The starting design is an 87-residue minibinder that lays its second and third helices against a mostly helical surface of its target, a polymerase beta nucleotidyltransferase domain-containing protein from the Microgenomates group.

Target sequence: MISNTQKHELSAYFSGQPVDAVYLFGSQATGKGNKLSDIDVAVLFSEGLDDRQRFDLRLSMMSDVGKISHFYDNAEVVDLDNVPLALQYQAIAPRQELFVKNRTRQVLFEARVMSKFFDYVYFIKTNTSVGLAAIIR

Starting binder: NELSEVFLERMEEFREVGEDVEESAEGSEKGEEIREAFDDYVEQVDAVYPYLKERVKEDDDPELEKAAVEFISDLIRRKMKELRALQ

Folding the sequences together gives this model.
Amino acid sequence: MISNTQKHELSAYFSGQPVDAVYLFGSQATGKGNKLSDIDVAVLFSEGLDDRQRFDLRLSMMSDVGKISHFYDNAEVVDLDNVPLALQYQAIAPRQELFVKNRTRQVLFEARVMSKFFDYVYFIKTNTSVGLAAIIR
Amino acid sequence: NELSEVFLERMEEFREVGEDVEESAEGSEKGEEIREAFDDYVEQVDAVYPYLKERVKEDDDPELEKAAVEFISDLIRRKMKELRALQ
Repeated sequence: MISNTQKHELSAYFSGQPVDAVYLFGSQATGKGNKLSDIDVAVLFSEGLDDRQRFDLRLSMMSDVGKISHFYDNAEVVDLDNVPLALQYQAIAPRQELFVKNRTRQVLFEARVMSKFFDYVYFIKTNTSVGLAAIIR
Repeated sequence: NELSEVFLERMEEFREVGEDVEESAEGSEKGEEIREAFDDYVEQVDAVYPYLKERVKEDDDPELEKAAVEFISDLIRRKMKELRALQ
């Protein structure tokens, strides 16, 4: 598990980045992590960045998060605007916030993910054959 | 507060729409489908509204409250439209 000191260092790091919210998720968020596990960080980037800018930022963040957390090559950074709904929900469900710059955007993003996720669950429950095809893809 | 007032107003409209749509399908197989959809749509709204209410209560931020009001109003309006489409 990363320490409270490391969490504060990560928060300070992200305060200087073009992000609106940052989450800790995966094993570090659920308390099942160890020193051999990955550290998984999900980022809601500031609006107005293009795909190339977000890609370049993700690479630098992976390196910097790895150094700060002492997970080095075992740090993952996820761009929440570019992942499937299931991963978006997985990232927000533990509600482990590392840093929040834009609370309104964070709250609306989470509400949107929750709404879409419950729509998806309801759709699967109601339309099993169609839902299986969507899941298998 | 404004979020709670808008929520209650929209849910009352939603209940009325549910009654109207169910009445139009009376005596058909669609009546049961509509009732099940209405119950499930209410559950979906009930998953989101308490979250928004808590966030607005925690932050004294008019911009957040305005955004939450618009979000919940739009969500409920969409569910009313979806329910009407089942007629």

On binder helix 2, Asp40, Gln44, Ala47 and Val48 follow the target from Tyr122 to Ser115, while Tyr51, Arg55 and Asp59 continue toward target Val107 and Arg103. On helix 3, Leu64, Ala67 and Phe71 cover the patch around target Leu108, and Lys79 pairs with target Asp119.

All structures and binding outcomes here are computed, not measured. Each trial makes substitutions in the best binder so far, called the incumbent.

## Trial 1: Tyr51Phe + Arg78Phe

Tyr51 lies against target Arg95, Val107 and Met114 and hydrogen-bonds to Glu110, while Arg78 has no consistent partner. What if both become phenylalanine?

The pair ranks lower, with no reliable placement on the target. Either the missing hydroxyl or the swap of a charge for a greasy ring could be responsible.

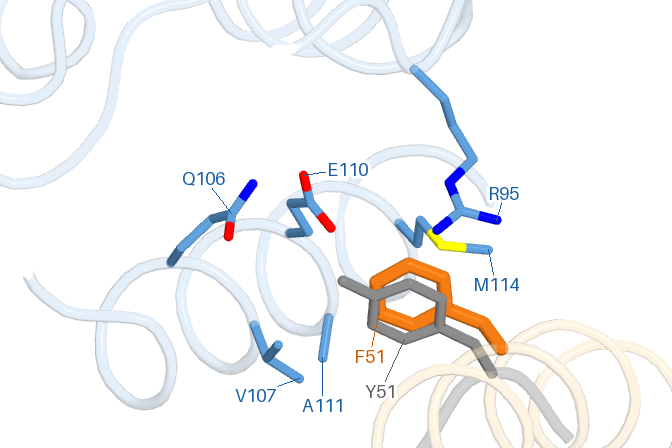
Tyr51Phe, old side chain gray and new orange, with target residues including Val107, Glu110 and Met114 in blue. In every panel, a dashed line is a polar contact in that particular model; a bond that most other predictions lack is treated as absent in the text.

## Trial 2: Tyr41Phe + Leu75Phe

Tyr41 makes no lasting contact, and Leu75 grazes target Ser115. How does phenylalanine fare at these sites?

The change is predicted to be neutral and is not kept. Phe41 meets target Tyr122, Phe75 rests on Ser115, and binder Asp40 and Arg78 gain salt bridges to target Lys125 and Asp119. Added contacts alone need not improve a design.

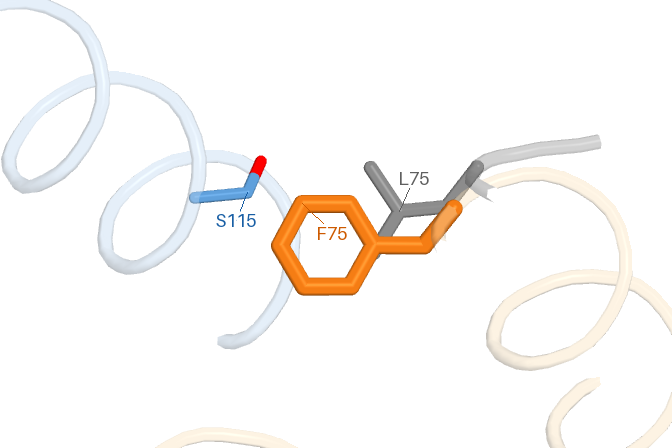
Leu75Phe beside target Ser115.

## Trial 3: Leu64Ala + Lys79Asp

Leu64 covers target Thr104 and Val107, and Lys79 forms a salt bridge with target Asp119. What follows from trimming one and reversing the other's charge?

The design ranks far lower, and its docking is uncertain. Lost hydrophobic packing and repulsion from target Asp119 are both plausible causes.

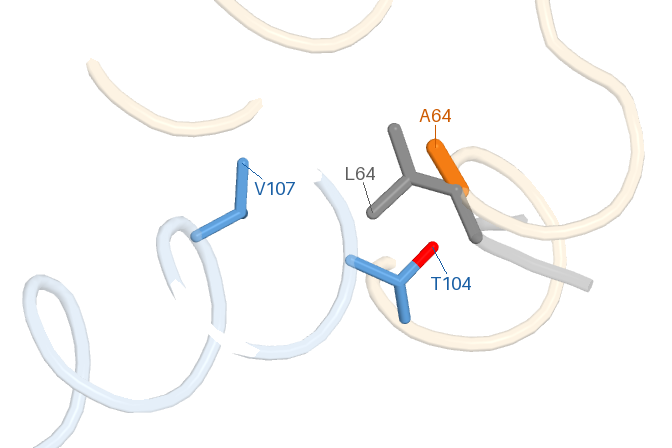
Leu64Ala with target Thr104 and Val107.

## Trial 4: Tyr51Ser

Tyr51 offers a ring to target Val107 and Met114 and a hydroxyl to Glu110. What does serine, a hydroxyl without the ring, do?

It is predicted to be deleterious, and no dependable binding mode emerges. Serine is probably too short to cover this surface.

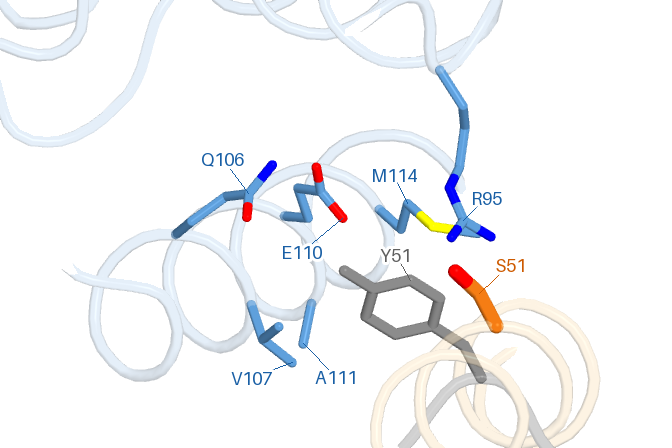
Tyr51Ser near target Arg95, Val107, Glu110 and Met114.

## Trial 5: Lys79Tyr

What happens when Lys79, the charged partner of target Asp119, becomes an uncharged aromatic?

The variant ranks lower and cannot be placed with confidence. Since Lys79 alone changes, its salt bridge likely helps hold helix 3 on the target.

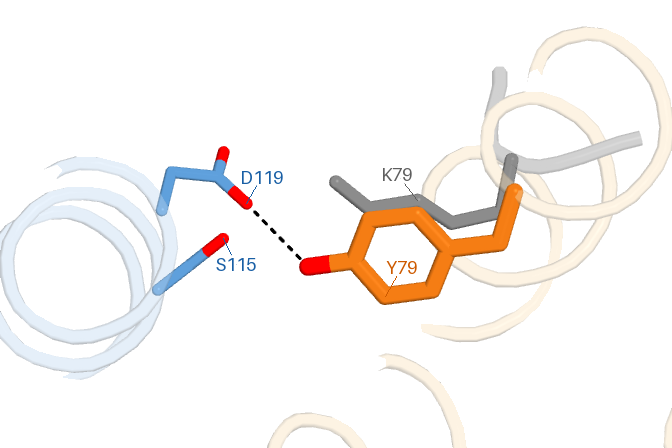
Lys79Tyr with target Ser115 and Asp119.

## Trial 6: Leu52Tyr

Leu52 only brushes target Val107 and Ala111. How does a tyrosine compare?

It is predicted to be strongly deleterious, leaving the complex poorly defined. Leucine's light contacts do not explain so large an effect; its particular shape may support the binder's own helix packing.

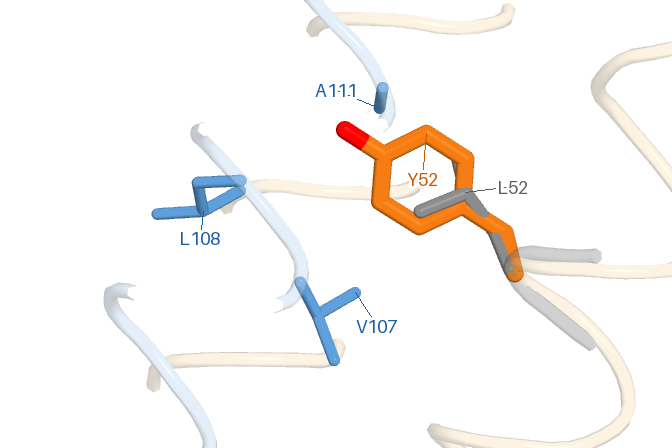
Leu52Tyr near target Val107, Leu108 and Ala111.

## Trial 7: Ala67Asn

Ala67 sits against target Leu108. What does a larger, polar side chain change?

The ranking hardly moves, and the incumbent stays. Asn67 touches target Thr104 as well as Leu108, which suggests room for an amide but little reward for it.

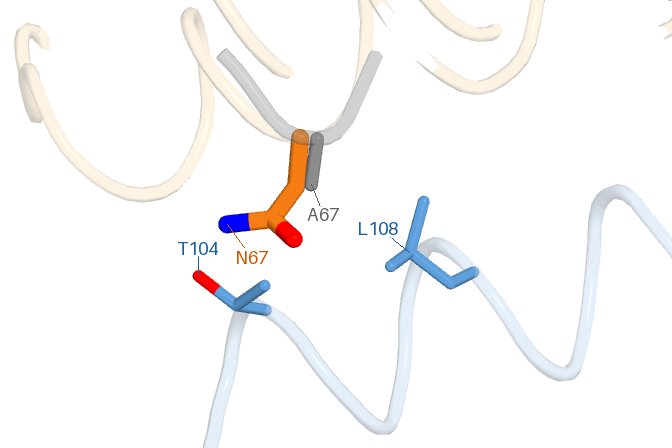
Ala67Asn with target Thr104 and Leu108.

## Trial 8: Arg55Glu

Arg55 pairs with target Glu97 and leans on Val107, but lies near the positive target residues Arg95 and Arg103. What does reversing its charge do?

The reversal is predicted to be neutral and is set aside. Glu55 still meets target Val107 and now bridges to Arg103. This patch of mixed charge apparently offers a partner for either sign.

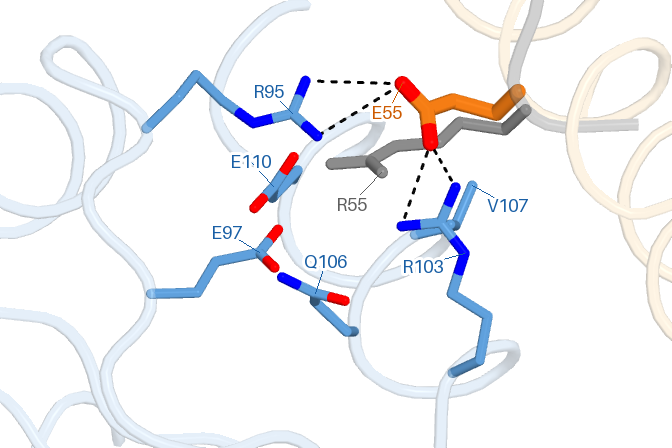
Arg55Glu among target Arg95, Glu97, Arg103 and Val107.

## Trial 9: Asp40His

Asp40 rests against target Tyr122. What if an imidazole ring replaces its carboxylate?

The design ranks far higher and becomes the incumbent. His40 contacts target Phe118 and Tyr122 and hydrogen-bonds to the Phe118 backbone, while binder Gln44 gains a hydrogen bond to the backbone of target Ser115. Histidine probably suits this aromatic patch by combining a flat ring with polar nitrogens.

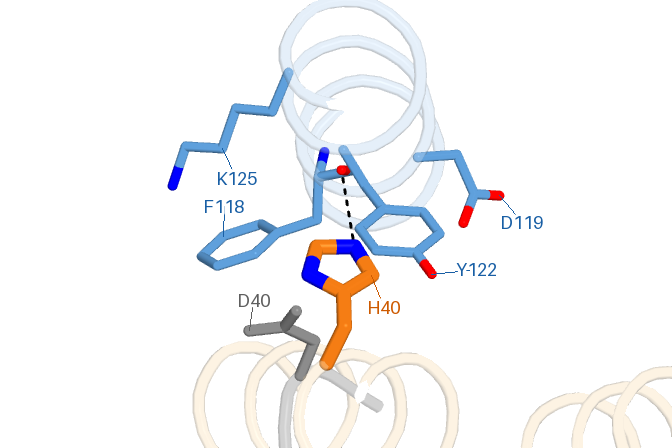
Asp40His with target Phe118, Asp119, Tyr122 and Lys125.

## Trial 10: Tyr51Phe + Arg55Ser

With His40 in place, Tyr51 still hydrogen-bonds to target Glu110, and Arg55 pairs with target Glu97. How much do these polar links matter?

Removing both is predicted to be neutral, so the incumbent stands. Phe51 stays against target Val107, Glu110, Ala111 and Met114, and Ser55 touches Val107. Packing seems to count for more here than either link.

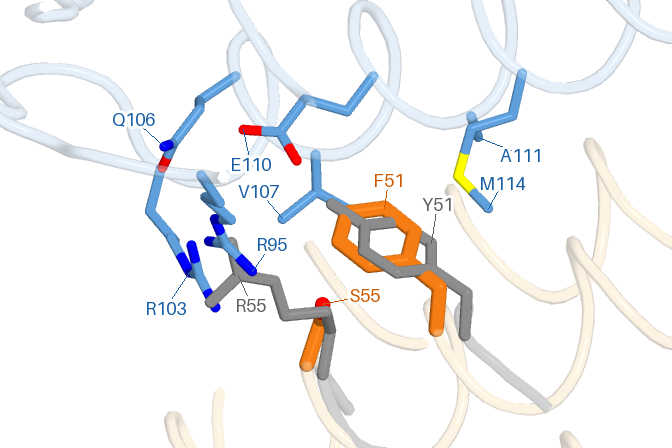
Tyr51Phe + Arg55Ser near target Arg95, Val107, Glu110 and Met114.

## Trial 11: Leu52Met + Ala67Leu

Leu52 skims target Val107 and Ala111, and Ala67 meets target Leu108. What comes of two longer hydrophobic side chains?

Together they rank far lower. Met52 lies against target Ala111 and Leu67 against Leu108, so the contacts offer no clear explanation, and neither substitution can be singled out.

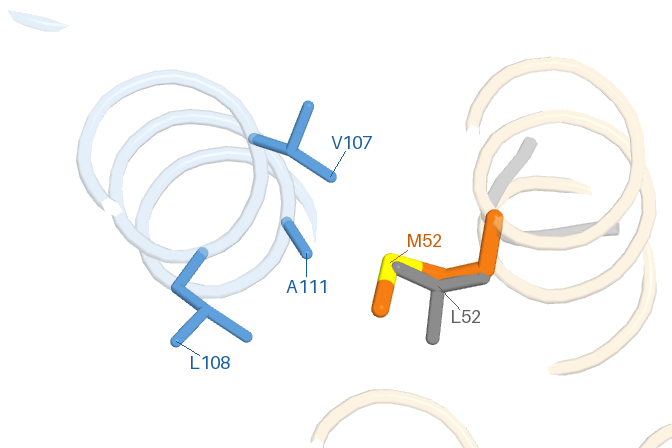
Leu52Met with target Val107, Leu108 and Ala111.

## Trial 12: Leu52Phe + Leu64His

Leu52 lies at the fringe of target Val107 and Ala111, while Leu64 sits on target Thr104 and Val107. What if both become rings?

The result is predicted to be strongly deleterious, with no trustworthy docked arrangement. Phenylalanine may disturb the helix packing, histidine may be too polar for target Val107, or both.

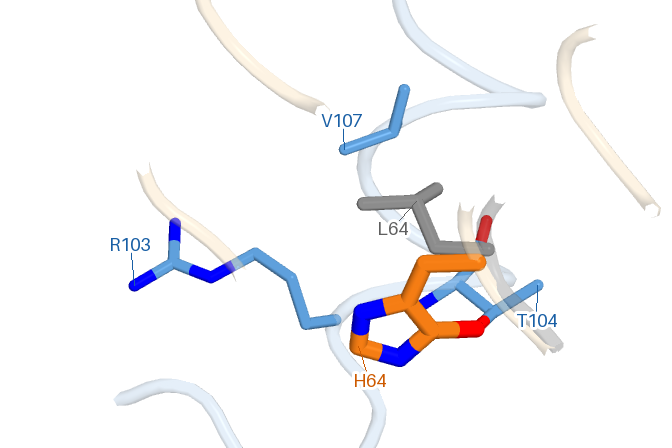
Leu64His beside target Arg103, Thr104 and Val107.

## Trial 13: Glu82Asp

Glu82 has no regular contact with the target. Does shortening it make a difference?

The variant ranks about level and is not adopted. Asp82 keeps the charge and likewise finds no steady partner, which probably accounts for the tie.

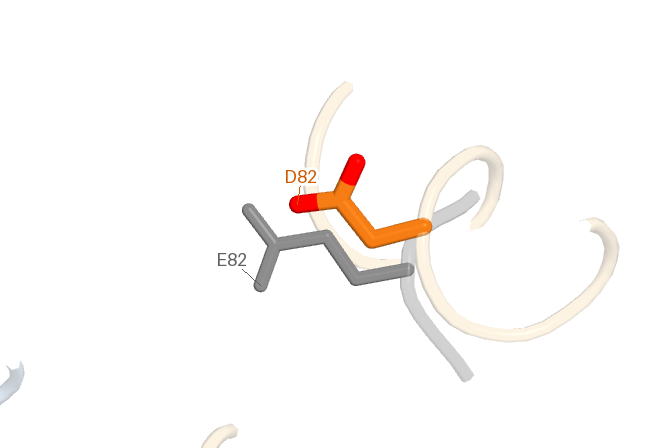
Glu82Asp, with no target residue near enough to draw.

## Trial 14: Leu52Thr

How does a smaller, polar threonine do in place of Leu52, which lightly touches target Val107 and Ala111?

It ranks far lower. Thr52 only grazes target Ala111, and neighbouring binder Tyr51 loses its contact with target Val107. Larger and smaller replacements both fare badly, suggesting that leucine's exact fit positions this part of helix 2.

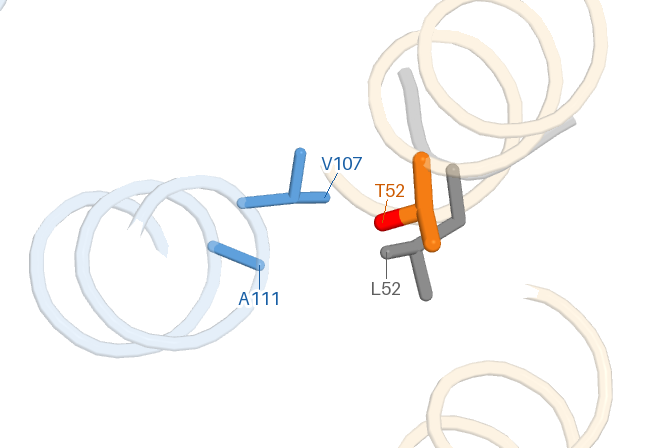
Leu52Thr with target Val107 and Ala111.

## Trial 15: Ala37Tyr + Tyr51Gln

Ala37 just reaches target Tyr122, while Tyr51 spans target Arg95, Val107, Glu110, Ala111 and Met114. What if the first gains a ring and the second gives one up?

The combination is predicted to be deleterious. Tyr37 finds no stable contact, Gln51 hydrogen-bonds to target Arg95 but packs only against Met114, and binder His40 loses its bond to the target Phe118 backbone. Reduced packing at position 51 is a likely cause, though Tyr37 may contribute.

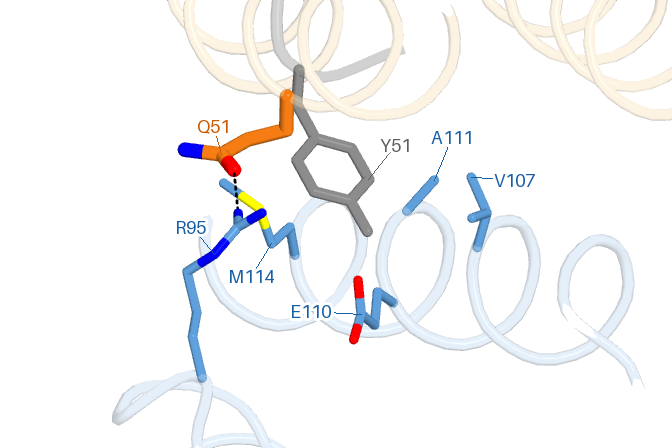
Tyr51Gln among target Arg95, Val107, Glu110, Ala111 and Met114.

## Trial 16: Tyr51Phe

Tyr51 hydrogen-bonds to target Glu110. What is the effect of removing its hydroxyl and nothing else?

This is predicted to be neutral, and the incumbent keeps tyrosine. Phe51 still covers target Val107, Glu110, Ala111 and Met114, so the ring appears to be what matters. That casts suspicion on Arg78Phe in trial 1, although that design lacked His40.

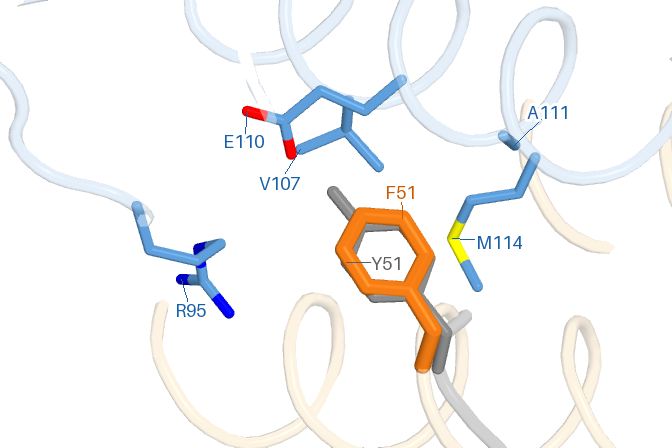
Tyr51Phe with target Arg95, Val107, Glu110, Ala111 and Met114.

## Trial 17: His40Ile

His40 lies against target Phe118 and Tyr122 and bonds to the Phe118 backbone. How does a purely hydrophobic side chain compare?

Isoleucine ranks lower. It retains only target Tyr122, and binder Gln44 loses its hydrogen bonds to target Ser115. Hydrophobic bulk alone seems unable to replace a flat, hydrogen-bonding ring.

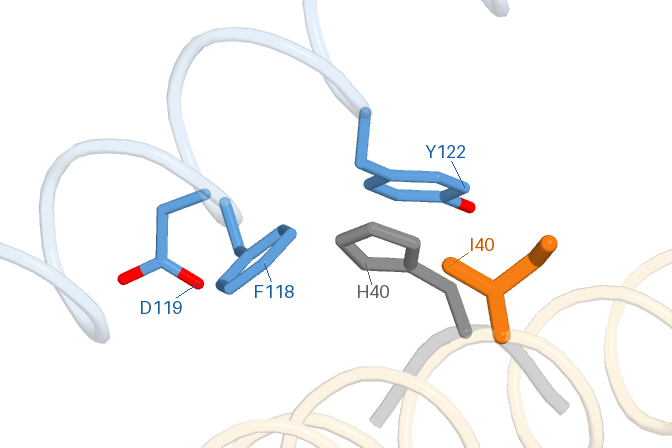
His40Ile near target Phe118, Asp119 and Tyr122.

## Trial 18: Glu36Asp + Ala47Arg

Glu36 makes glancing contact with target Tyr122, and Ala47 rests on target Phe118. What happens when the acid is shortened and the alanine becomes arginine?

The pair is predicted to be beneficial and becomes the incumbent. Asp36 hydrogen-bonds to target Tyr122, and Arg47 lies against Phe118. Binder His40 trades its backbone bond for one to target Asp119, and Gln44 loses a bond to target Ser115 while keeping the one to its backbone. The new bond from Asp36 or arginine's larger packing surface could explain the gain.

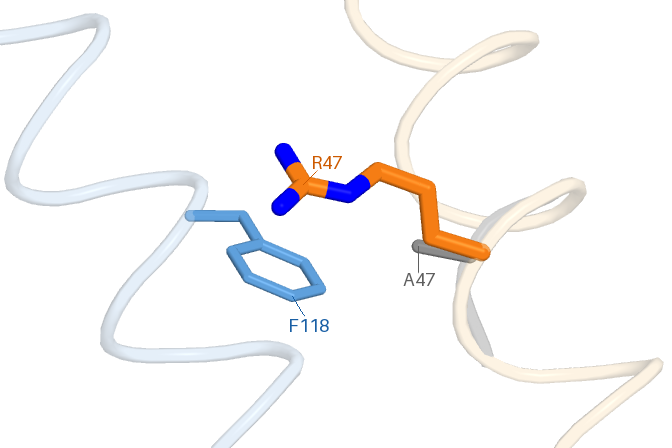
Ala47Arg beside target Phe118.

## The resulting design

The best design overall carries Glu36Asp + Asp40His + Ala47Arg. It ranks far higher than the start, and its interface is predicted with confidence.

Final binder: NELSEVFLERMEEFREVGEDVEESAEGSEKGEEIRDAFDHYVEQVDRVYPYLKERVKEDDDPELEKAAVEFISDLIRRKMKELRALQ

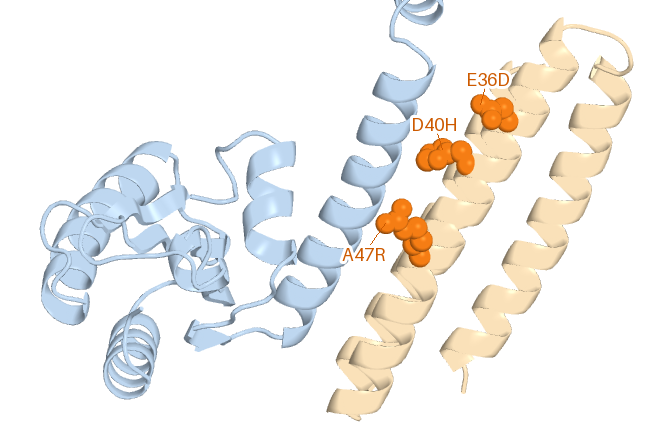
The final complex, with the target pale blue, the binder pale orange and the side chains changed by Glu36Asp + Asp40His + Ala47Arg as orange spheres.

## What this target wants

Around target Phe118, Asp119 and Tyr122, the predictions favor side chains that combine packing with hydrogen bonding. Histidine at binder position 40 is the clearest case, supported by Gln44 and by Asp36 and Arg47, which are tested only together.

Over target Val107, Ala111 and Met114, they favor an aromatic ring at binder position 51, either tyrosine or phenylalanine, with leucine next to it at 52. On helix 3 they favor a positive Lys79 opposite target Asp119. Binder Leu64 and Phe71 provide hydrophobic cover, although Leu64 is changed only in pairs and Phe71 never.

Binder positions 55 and 82 look tolerant, and 67 accepts asparagine. The changes to avoid, on these predictions, are replacing Leu52 despite its faint target contact, removing the ring at 40 or 51, and giving up the positive charge at 79.